# Shaping a nanobody interface against YaaA

The target is the S4 domain-containing protein YaaA from Bacillaceae: MEEKIEISTDYIPLGQFLKLANILESGGMIKVFLQENGVYVNDELETRRGKKLYPGDTVYVEDVGTFVVTKSAE

The starting binder is a nanobody of 123 residues: EVQLLESGGGLVQPGGSLRLSCAASGFILLFYSMSWVRQAPGKGPEWVSGINNLRGNTYYADSVKGRFTISRDNSKNTLYLQMNSLRAEDTAVYYCARTEHNREGNGGGYAYRGQGTLVTVSS

Co-folded model of the target and the binder:
Amino acid sequence: MEEKIEISTDYIPLGQFLKLANILESGGMIKVFLQENGVYVNDELETRRGKKLYPGDTVYVEDVGTFVVTKSAE
Amino acid sequence: EVQLLESGGGLVQPGGSLRLSCAASGFILLFYSMSWVRQAPGKGPEWVSGINNLRGNTYYADSVKGRFTISRDNSKNTLYLQMNSLRAEDTAVYYCARTEHNREGNGGGYAYRGQGTLVTVSS
């Protein structure tokens, strides 16, 4: 099941995305989680919390689910 | 190094309750899916319950639904199994295990499990 996450900007960094999606609350934990486990952005493993995500990008978090970045209507 | 240490087992009468603990070290429990698996004498392992990483959705085998509750305390890096309404068929050694995502072959095993804790349900 895909969960849509709306952003109001042109892009969102992966670390901020994980906060917005209520996956992890703190930047420190996000940094450690990405270093140890990573997530999959458009099916490629990503460990950088600064990775830019744009509308249409997918983020798969193992055992949690798939998230799709969407932009709010004007 | 990854270590898991189960405790809380013992002898209990049918209908009784026990709470099992699994102290994890060497990794952050929150980041991994975890399971309780049990093995009765002379039987193969049976998956009992699981909790997913991060958001922590919980899952149960049909045989324990409504009686067992998996939970975790991330501040103590500890996994729990609350077992209520215990029955004789719940008698087994209970293991906590980190759920393995990259299994090869058809072994059915779990990465990293402890020594187990014995639960005996008998009159």

The site on the target combines a hydrophobic patch (Ile23, Leu24, Met29, Val32, Phe33, Val64 and Phe67) with polar residues, many of them acidic (Glu3, Glu36, Asn37, Glu62 and Asp63). The nanobody meets it with all three binding loops, CDR1, CDR2 and CDR3. Residues are numbered sequentially along each chain, not by an antibody scheme.

Nothing here has been tested at the bench: the structures and the effects on binding are all computed predictions. Each mutant is made from, and compared with, the best design so far, called the baseline.

## 1. F31V

There is reason to expect that F31V weakens binding. In CDR1, Phe31 rests against the target's Met29, Val32 and Phe33. With valine there, the nanobody cannot be placed reliably on the target. Valine is also hydrophobic, but probably too short to cover the surface that the ring covers. Phe31 stays.

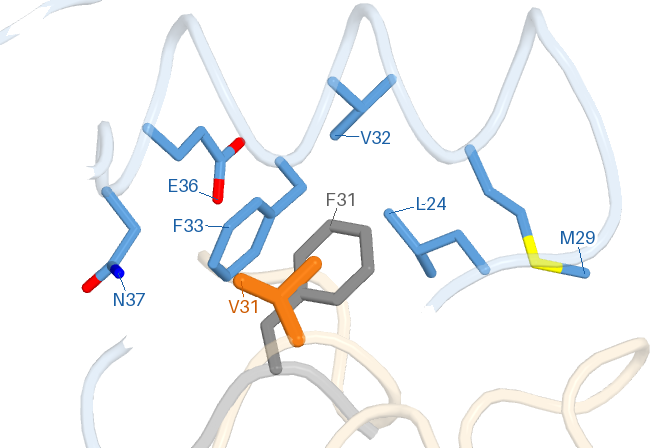
F31V near the target's Met29, Val32 and Phe33, with the old side chain gray, the new one orange and target residues blue. In every panel, a dashed line is a polar contact in that particular model; the text counts only contacts that most of the models share.

## 2. N53P

In the prediction, the N53P mutant seems to bind more strongly than the baseline. Asn53 in CDR2 hydrogen-bonds to the backbone of the target's Glu62, whereas proline lies against the neighboring Asp63. Proline restricts backbone motion, so a better-organized loop may repay the lost hydrogen bond. N53P joins the baseline.

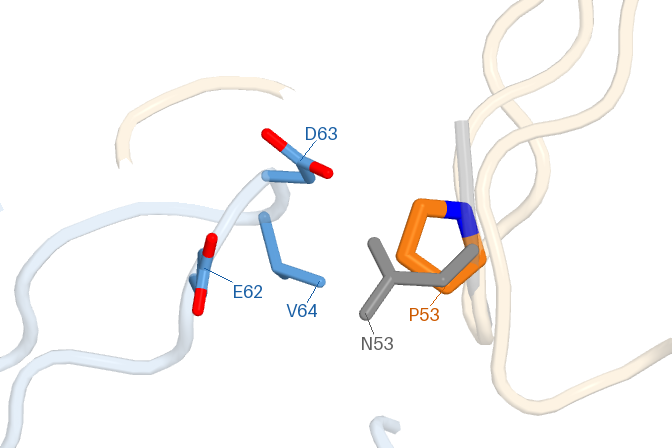
N53P beside the target's Glu62, Asp63 and Val64.

## 3. N102R

No appreciable effect on affinity is expected from N102R. Asn102 in CDR3 only grazes the target's Glu62, while arginine lies against the target's Asp63 and forms a salt bridge with it. However, the binder's Ser33 loses its hydrogen bond to that same aspartate, so gain and loss may cancel. The baseline is unchanged.

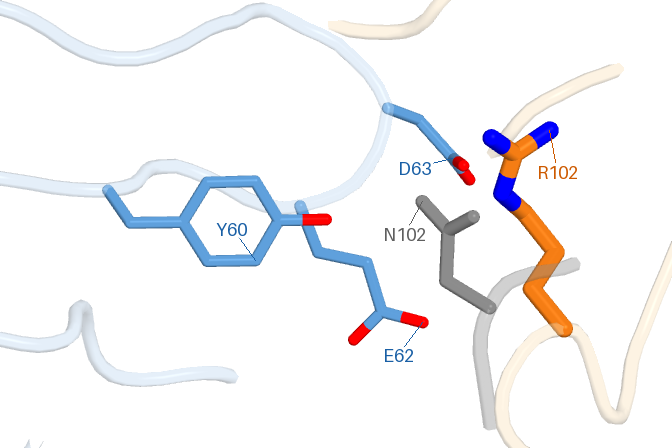
N102R with the target's Tyr60, Glu62 and Asp63.

## 4. L30K/Y32F

The predicted effect of L30K/Y32F is that binding gets much weaker. Both original CDR1 residues make light contact, Leu30 with the target's Leu24 and Met29, and Tyr32 with its Glu36 and Asn37. The mutant yields no dependable complex. Lysine may be unwelcome beside nonpolar residues, or the tyrosine hydroxyl may be missed. Neither change is kept.

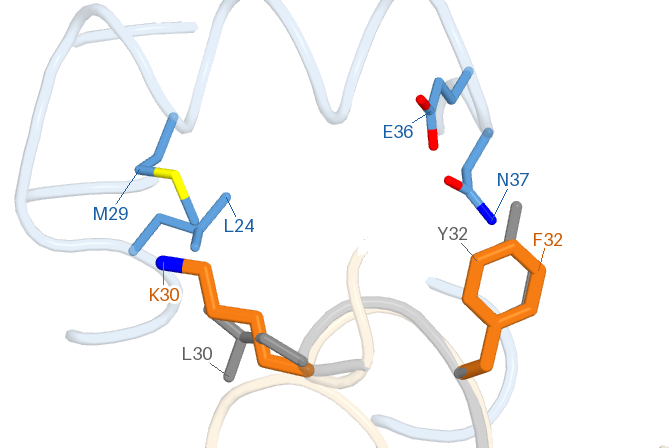
L30K/Y32F laid onto the earlier design's pose, near the target's Leu24, Met29, Glu36 and Asn37.

## 5. F31G

The F31G mutant's engagement with the target is predicted to fade sharply. Glycine removes the whole side chain that covers the target's Met29, Val32 and Phe33, and the binding mode becomes uncertain. The penalty fits the idea, suggested by valine, that this position needs a broad nonpolar surface. Phe31 stays.

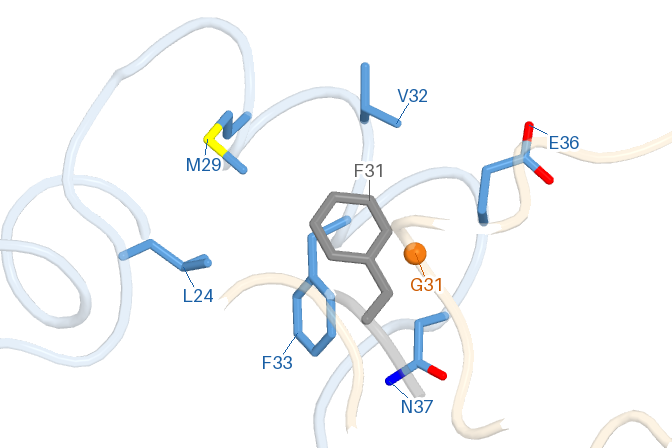
F31G opposite the target's Met29, Val32 and Phe33.

## 6. I28Q/S33T/R55Y

With I28Q/S33T/R55Y, the modelled interaction is severely undermined. In CDR1, Ile28 brushes the target's Met29 and Val32, and Ser33 hydrogen-bonds to its Asp63. Arg55 in CDR2 engages the target through a salt bridge to Glu3, a hydrogen bond to the Ala21 backbone and packing against Phe67. The mutant has no reliable placement. Tyrosine cannot supply the salt bridge, though any of the changes may contribute, and all are dropped.

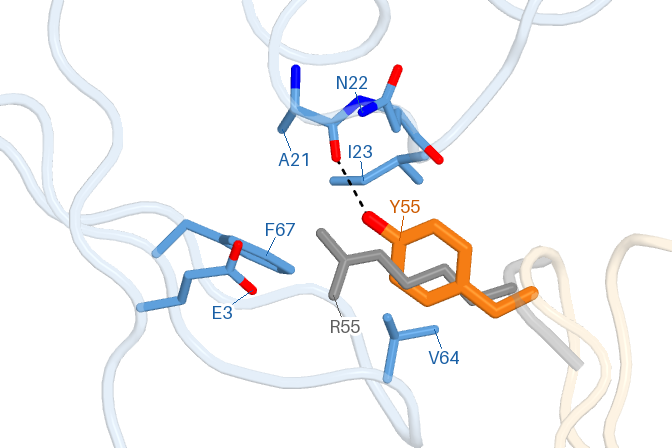
R55Y with the target's Glu3, Ala21 and Phe67.

## 7. F31Y/N102H

There is reason to expect that F31Y/N102H makes binding far weaker. Phe31 occupies the target's hydrophobic patch, while Asn102 scarcely reaches the target's Glu62. No trustworthy structure emerges for the mutant. Burying a tyrosine hydroxyl against nonpolar atoms is a plausible cost, but histidine may share the blame. The baseline stands.

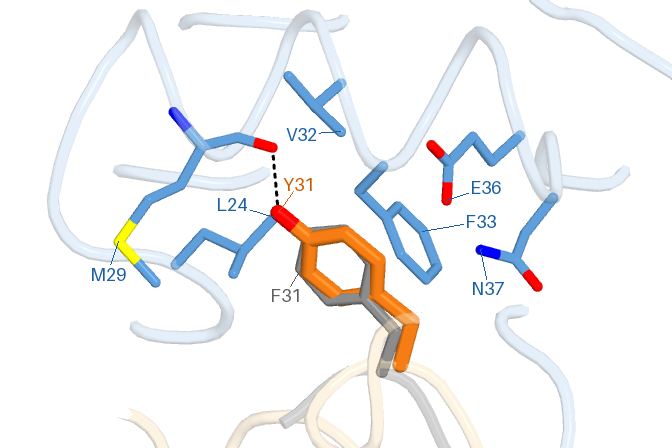
F31Y facing the target's Met29, Val32 and Phe33.

## 8. S33R/L54V/R55K

As modelled, the S33R/L54V/R55K mutant seems to bind far less strongly than the baseline. Leu54 in CDR2 nestles among the target's Ile23, Leu24, Phe33 and Val64, while Ser33 and Arg55 hold the target's Asp63 and Glu3, respectively. The mutant's position on the target is unresolved. Valine may underfill the pocket, lysine offers fewer hydrogen-bonding options than arginine, and Arg33 needs much more room than serine. None is retained.

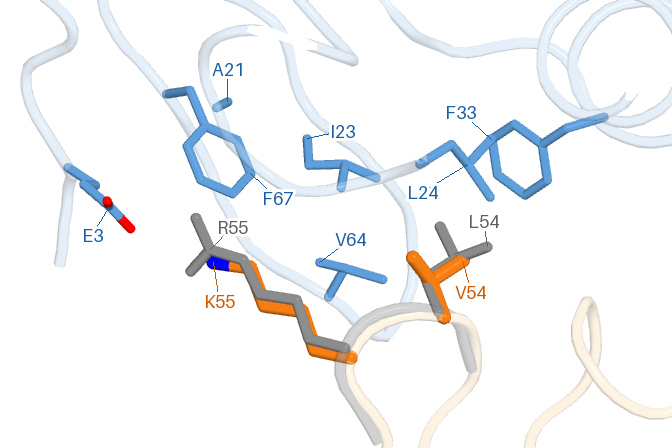
R55K and L54V among the target's Glu3, Ile23, Leu24, Phe33, Val64 and Phe67.

## 9. I28L/F31Y

The expected effect of I28L/F31Y on affinity is strongly detrimental. Ile28 skims the target's Met29 and Val32, which Phe31 contacts closely, and the mutant again lacks a dependable complex. Leucine is a conservative replacement for isoleucine, and F31Y also appears in mutant 7, so suspicion falls on the added hydroxyl, although it is not tested alone. Both changes are discarded.

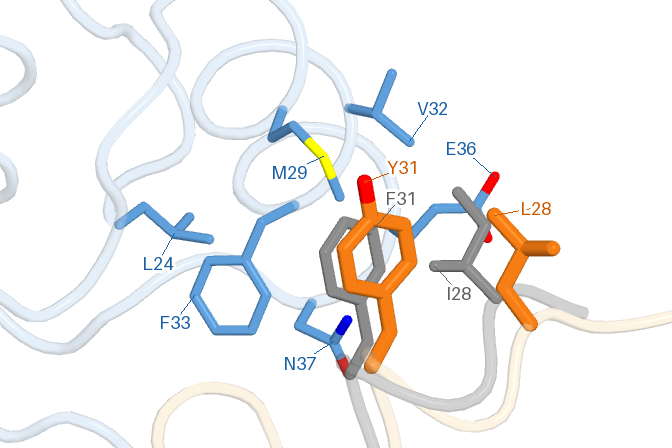
F31Y and I28L near the target's Met29, Val32 and Phe33.

## 10. E100A/H101T

The predicted effect of E100A/H101T is that binding gets stronger. In CDR3, Glu100 has no lasting contact and His101 grazes the target's Glu62 and Asp63. Their replacements also touch the target only lightly, both at Glu62 and threonine at Asn37 too.

Elsewhere, new hydrogen bonds run from the Phe31 backbone to the target's Asn37, from the Asn102 backbone to its Glu62, and from Arg103 to the backbone of its Glu36. Ser33 loses its bond to the target's Asp63. Removing a negative charge and some bulk may let the loop settle against this acidic surface. Both changes enter the baseline.

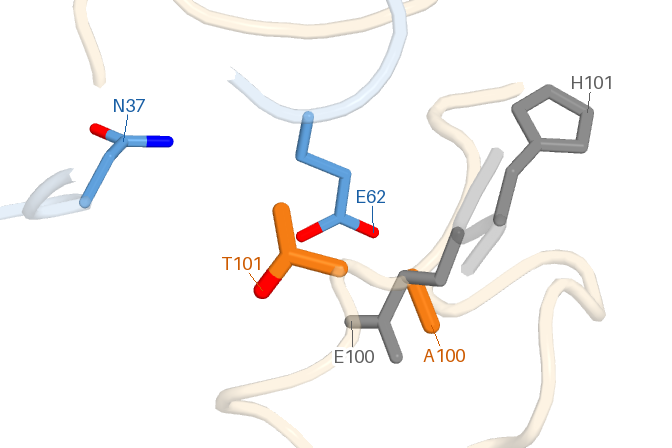
H101T and E100A near the target's Asn37 and Glu62, with the old binder laid onto the new pose.

## 11. L54Y

The L54Y mutant's hold on the target is expected to weaken greatly. Leu54 fits among the target's Ile23, Leu24, Phe33 and Val64, but with tyrosine no convincing arrangement is found. The pocket probably cannot accommodate a larger, rigid ring with a polar tip. Leu54 stays.

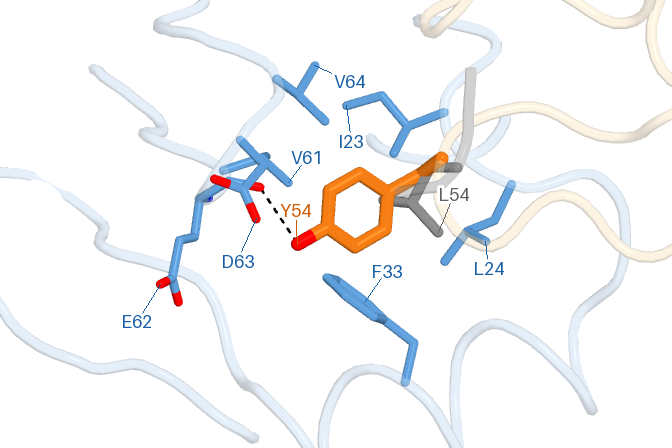
L54Y among the target's Ile23, Leu24, Phe33 and Val64.

## 12. Y32R/R103N

Owing to Y32R/R103N, the computed interaction is badly undermined. In the current baseline, Tyr32 hydrogen-bonds to the target's Glu36, while Arg103 bonds to that residue's backbone and lies along the target's Asn37 and Leu45. Arg32 merely brushes Asn37, Asn103 keeps no stable contact, and the binder's Phe31 loses its backbone bond to Asn37. The pair appears to loosen this whole side of the interface and is not kept.

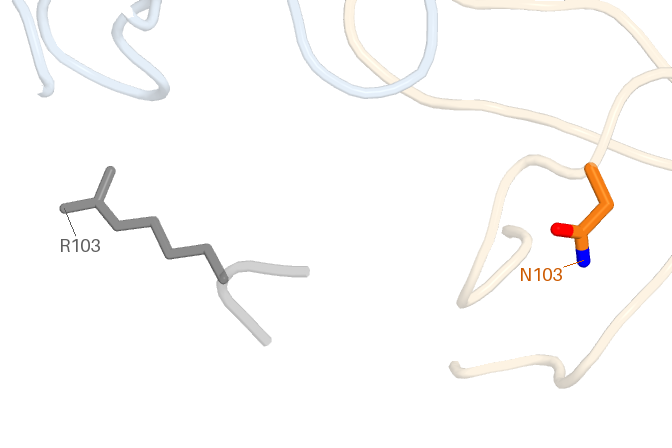
R103N, with the old binder laid onto the new pose and no target residue close enough to draw.

## 13. S33N/N102K/R103H

There is reason to expect that S33N/N102K/R103H weakens binding. Asn33, like serine, hardly meets the target's Asp63. Lys102 still lies against the target's Glu62, but without the backbone hydrogen bond. His103 keeps contact with the target's Asn37 while losing Glu36 and Leu45, and the binder's Phe31 again gives up its backbone bond. Histidine probably lacks the reach of arginine, though its share of the loss is unknown. The baseline stands.

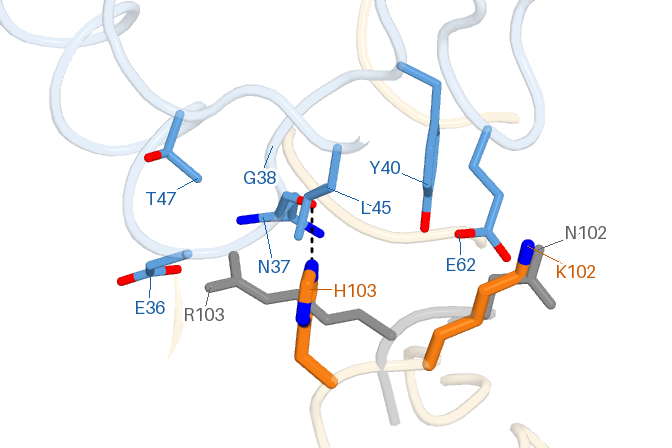
R103H and N102K with the target's Glu36, Asn37, Leu45 and Glu62.

## 14. P53G/N102R

In the prediction, the P53G/N102R mutant seems to bind far less strongly than the baseline. Glycine retains little of proline's contact with the target's Asp63. Arg102 keeps the backbone bond to the target's Glu62 and reaches its Tyr40 and the backbone of its Asp43. The binder's Tyr32, Ser33 and Arg55 also gain contacts.

CDR2, however, loses the links from Asn52, Leu54 and Arg55 to the target's Asp63, Ile23 and Glu3, respectively. A flexible glycine may unsettle the loop at a cost that the new contacts cannot repay. The mutant is set aside.

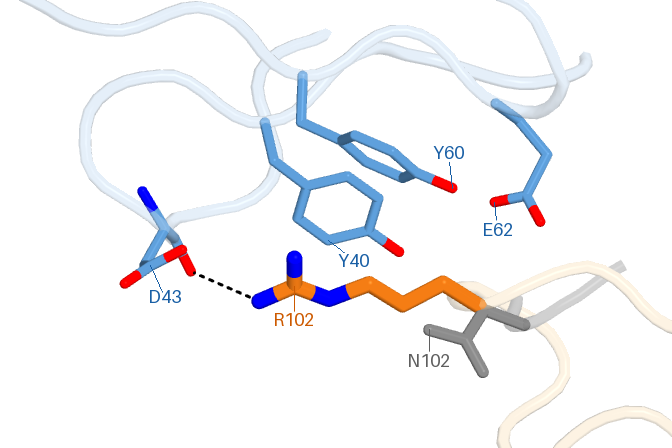
N102R with the target's Tyr40, Asp43, Tyr60 and Glu62.

## 15. L30V/R55K

The expected effect of L30V/R55K on affinity is highly detrimental. Val30 still grazes the target's Met29 but no longer its Leu24. Lys55 preserves the salt bridge to the target's Glu3 and leans on its Ile23, yet lacks arginine's contacts with Ala21 and Phe67. Charge alone may therefore be insufficient at position 55, although L30V could also contribute. Neither change is kept.

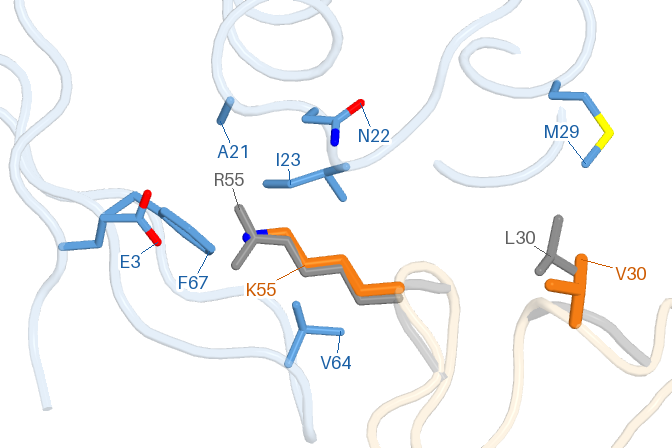
R55K and L30V with the target's Glu3, Ala21, Ile23, Met29 and Phe67.

## 16. T101S

The predicted effect of T101S is that binding gets weaker. Thr101 lightly touches the target's Asn37 and Glu62, and serine touches only the latter. So small a difference in contact hardly explains the result; threonine's branched side chain may help to shape CDR3. Thr101 stays.

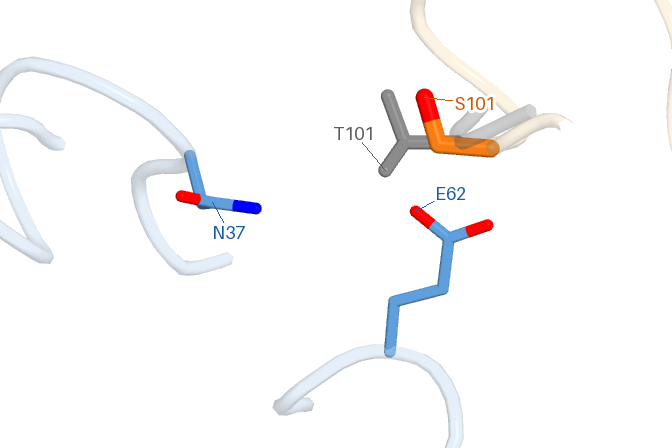
T101S near the target's Asn37 and Glu62.

## 17. S33K/N52R/N102R

The S33K/N52R/N102R mutant's engagement with the target is predicted to intensify. Lys33 lies against the target's Asp63, which serine scarcely reaches. Arg52 keeps asparagine's hydrogen bond to the backbone of that aspartate and adds a salt bridge to its side chain. Arg102 retains the backbone bond to the target's Glu62 and extends onto its Tyr40 and Tyr60. Long, positive side chains plausibly suit this acidic and aromatic region, though no single change can be credited. All three join the baseline.

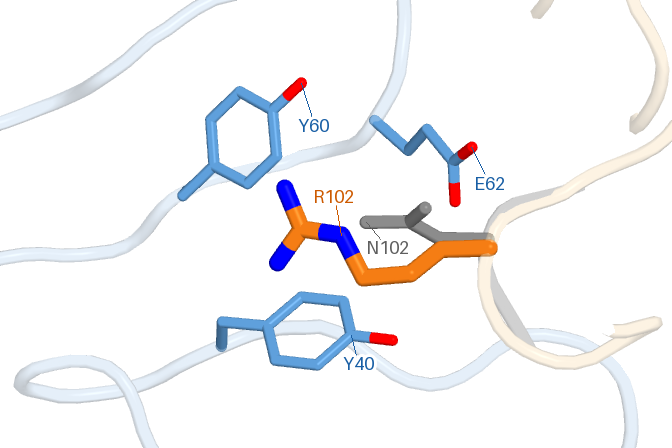
N102R beside the target's Tyr40, Tyr60 and Glu62.

## 18. T99H

With T99H, the modelled interaction is reinforced. Neither threonine nor histidine at this CDR3 position makes a persistent contact with the target, so the contacts leave the result unexplained. An indirect effect on loop shape is possible. T99H is carried forward.

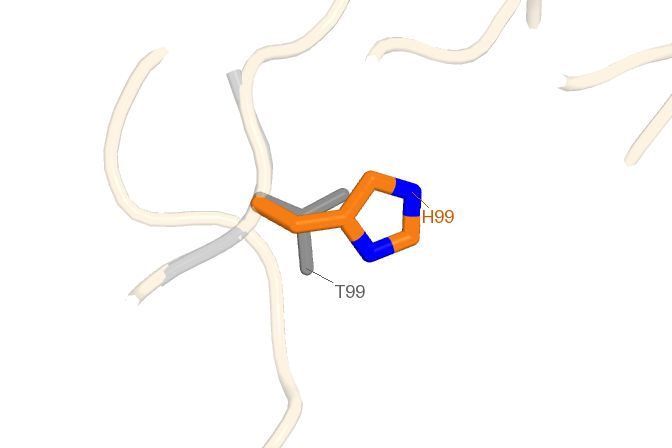
T99H, with no target residue close enough to draw.

## 19. R55A

There is reason to expect that R55A weakens binding. Alanine gives up the salt bridge to the target's Glu3, the hydrogen bond to its Ala21 and the contact with its Phe67. The binder's neighboring Leu54 also loses its packing against the target's Ile23. This single change suggests that Arg55 both grips the target and helps to seat Leu54. Arg55 stays.

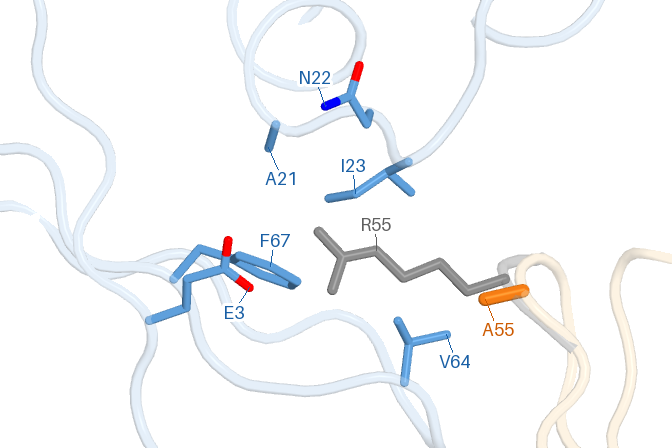
R55A with the target's Glu3, Ala21, Ile23 and Phe67.

## The resulting design

The best design is mutant 18, which carries S33K/N52R/N53P/T99H/E100A/H101T/N102R. Its interface is modelled with confidence, and it is predicted to bind far better than the starting nanobody.

Its sequence is: EVQLLESGGGLVQPGGSLRLSCAASGFILLFYKMSWVRQAPGKGPEWVSGIRPLRGNTYYADSVKGRFTISRDNSKNTLYLQMNSLRAEDTAVYYCARHATRREGNGGGYAYRGQGTLVTVSS

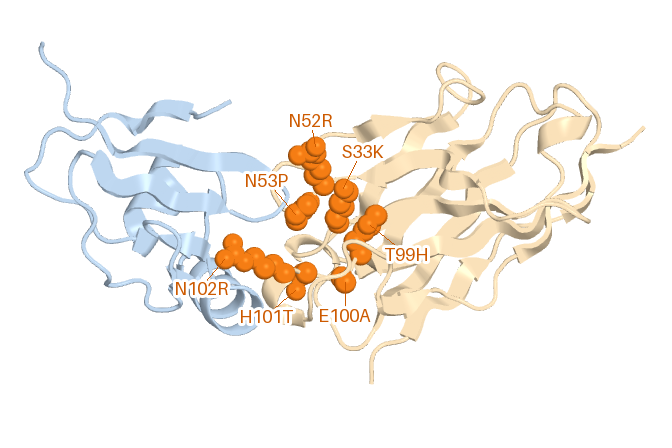
The whole final complex, with the target pale blue, the binder pale orange and the side chains that differ from the start as orange spheres.

## What YaaA wants from a binder

The predictions favor two closely fitted hydrophobic anchors: Phe31 on the target's Met29, Val32 and Phe33, and Leu54 among its Ile23, Leu24, Phe33 and Val64. Beside them, position 55 is best served by arginine, which combines charge, hydrogen bonding and packing at the target's Glu3, Ala21 and Phe67.

Around the target's Glu62 and Asp63, the favored arrangement is a rigid Pro53 with long, positive side chains at 33, 52 and 102, supported as a group. In the final design, Arg103 hydrogen-bonds to the backbone of the target's Gln35 and Glu36 and rests on its Leu45. His99, Ala100 and Thr101 are preferred in CDR3 despite little or no direct contact.

The predictions argue against shrinking Phe31, putting tyrosine at 54, truncating Arg55 or trimming Thr101 to serine. Less directly, combined changes warn against tyrosine at 31, glycine at 53, valine at 54, lysine at 55, and replacing Leu30, Tyr32 or Arg103. Added positive charge is not enough by itself on this acidic site: it appears to help only when the anchors and the backbone hydrogen bonds remain in place.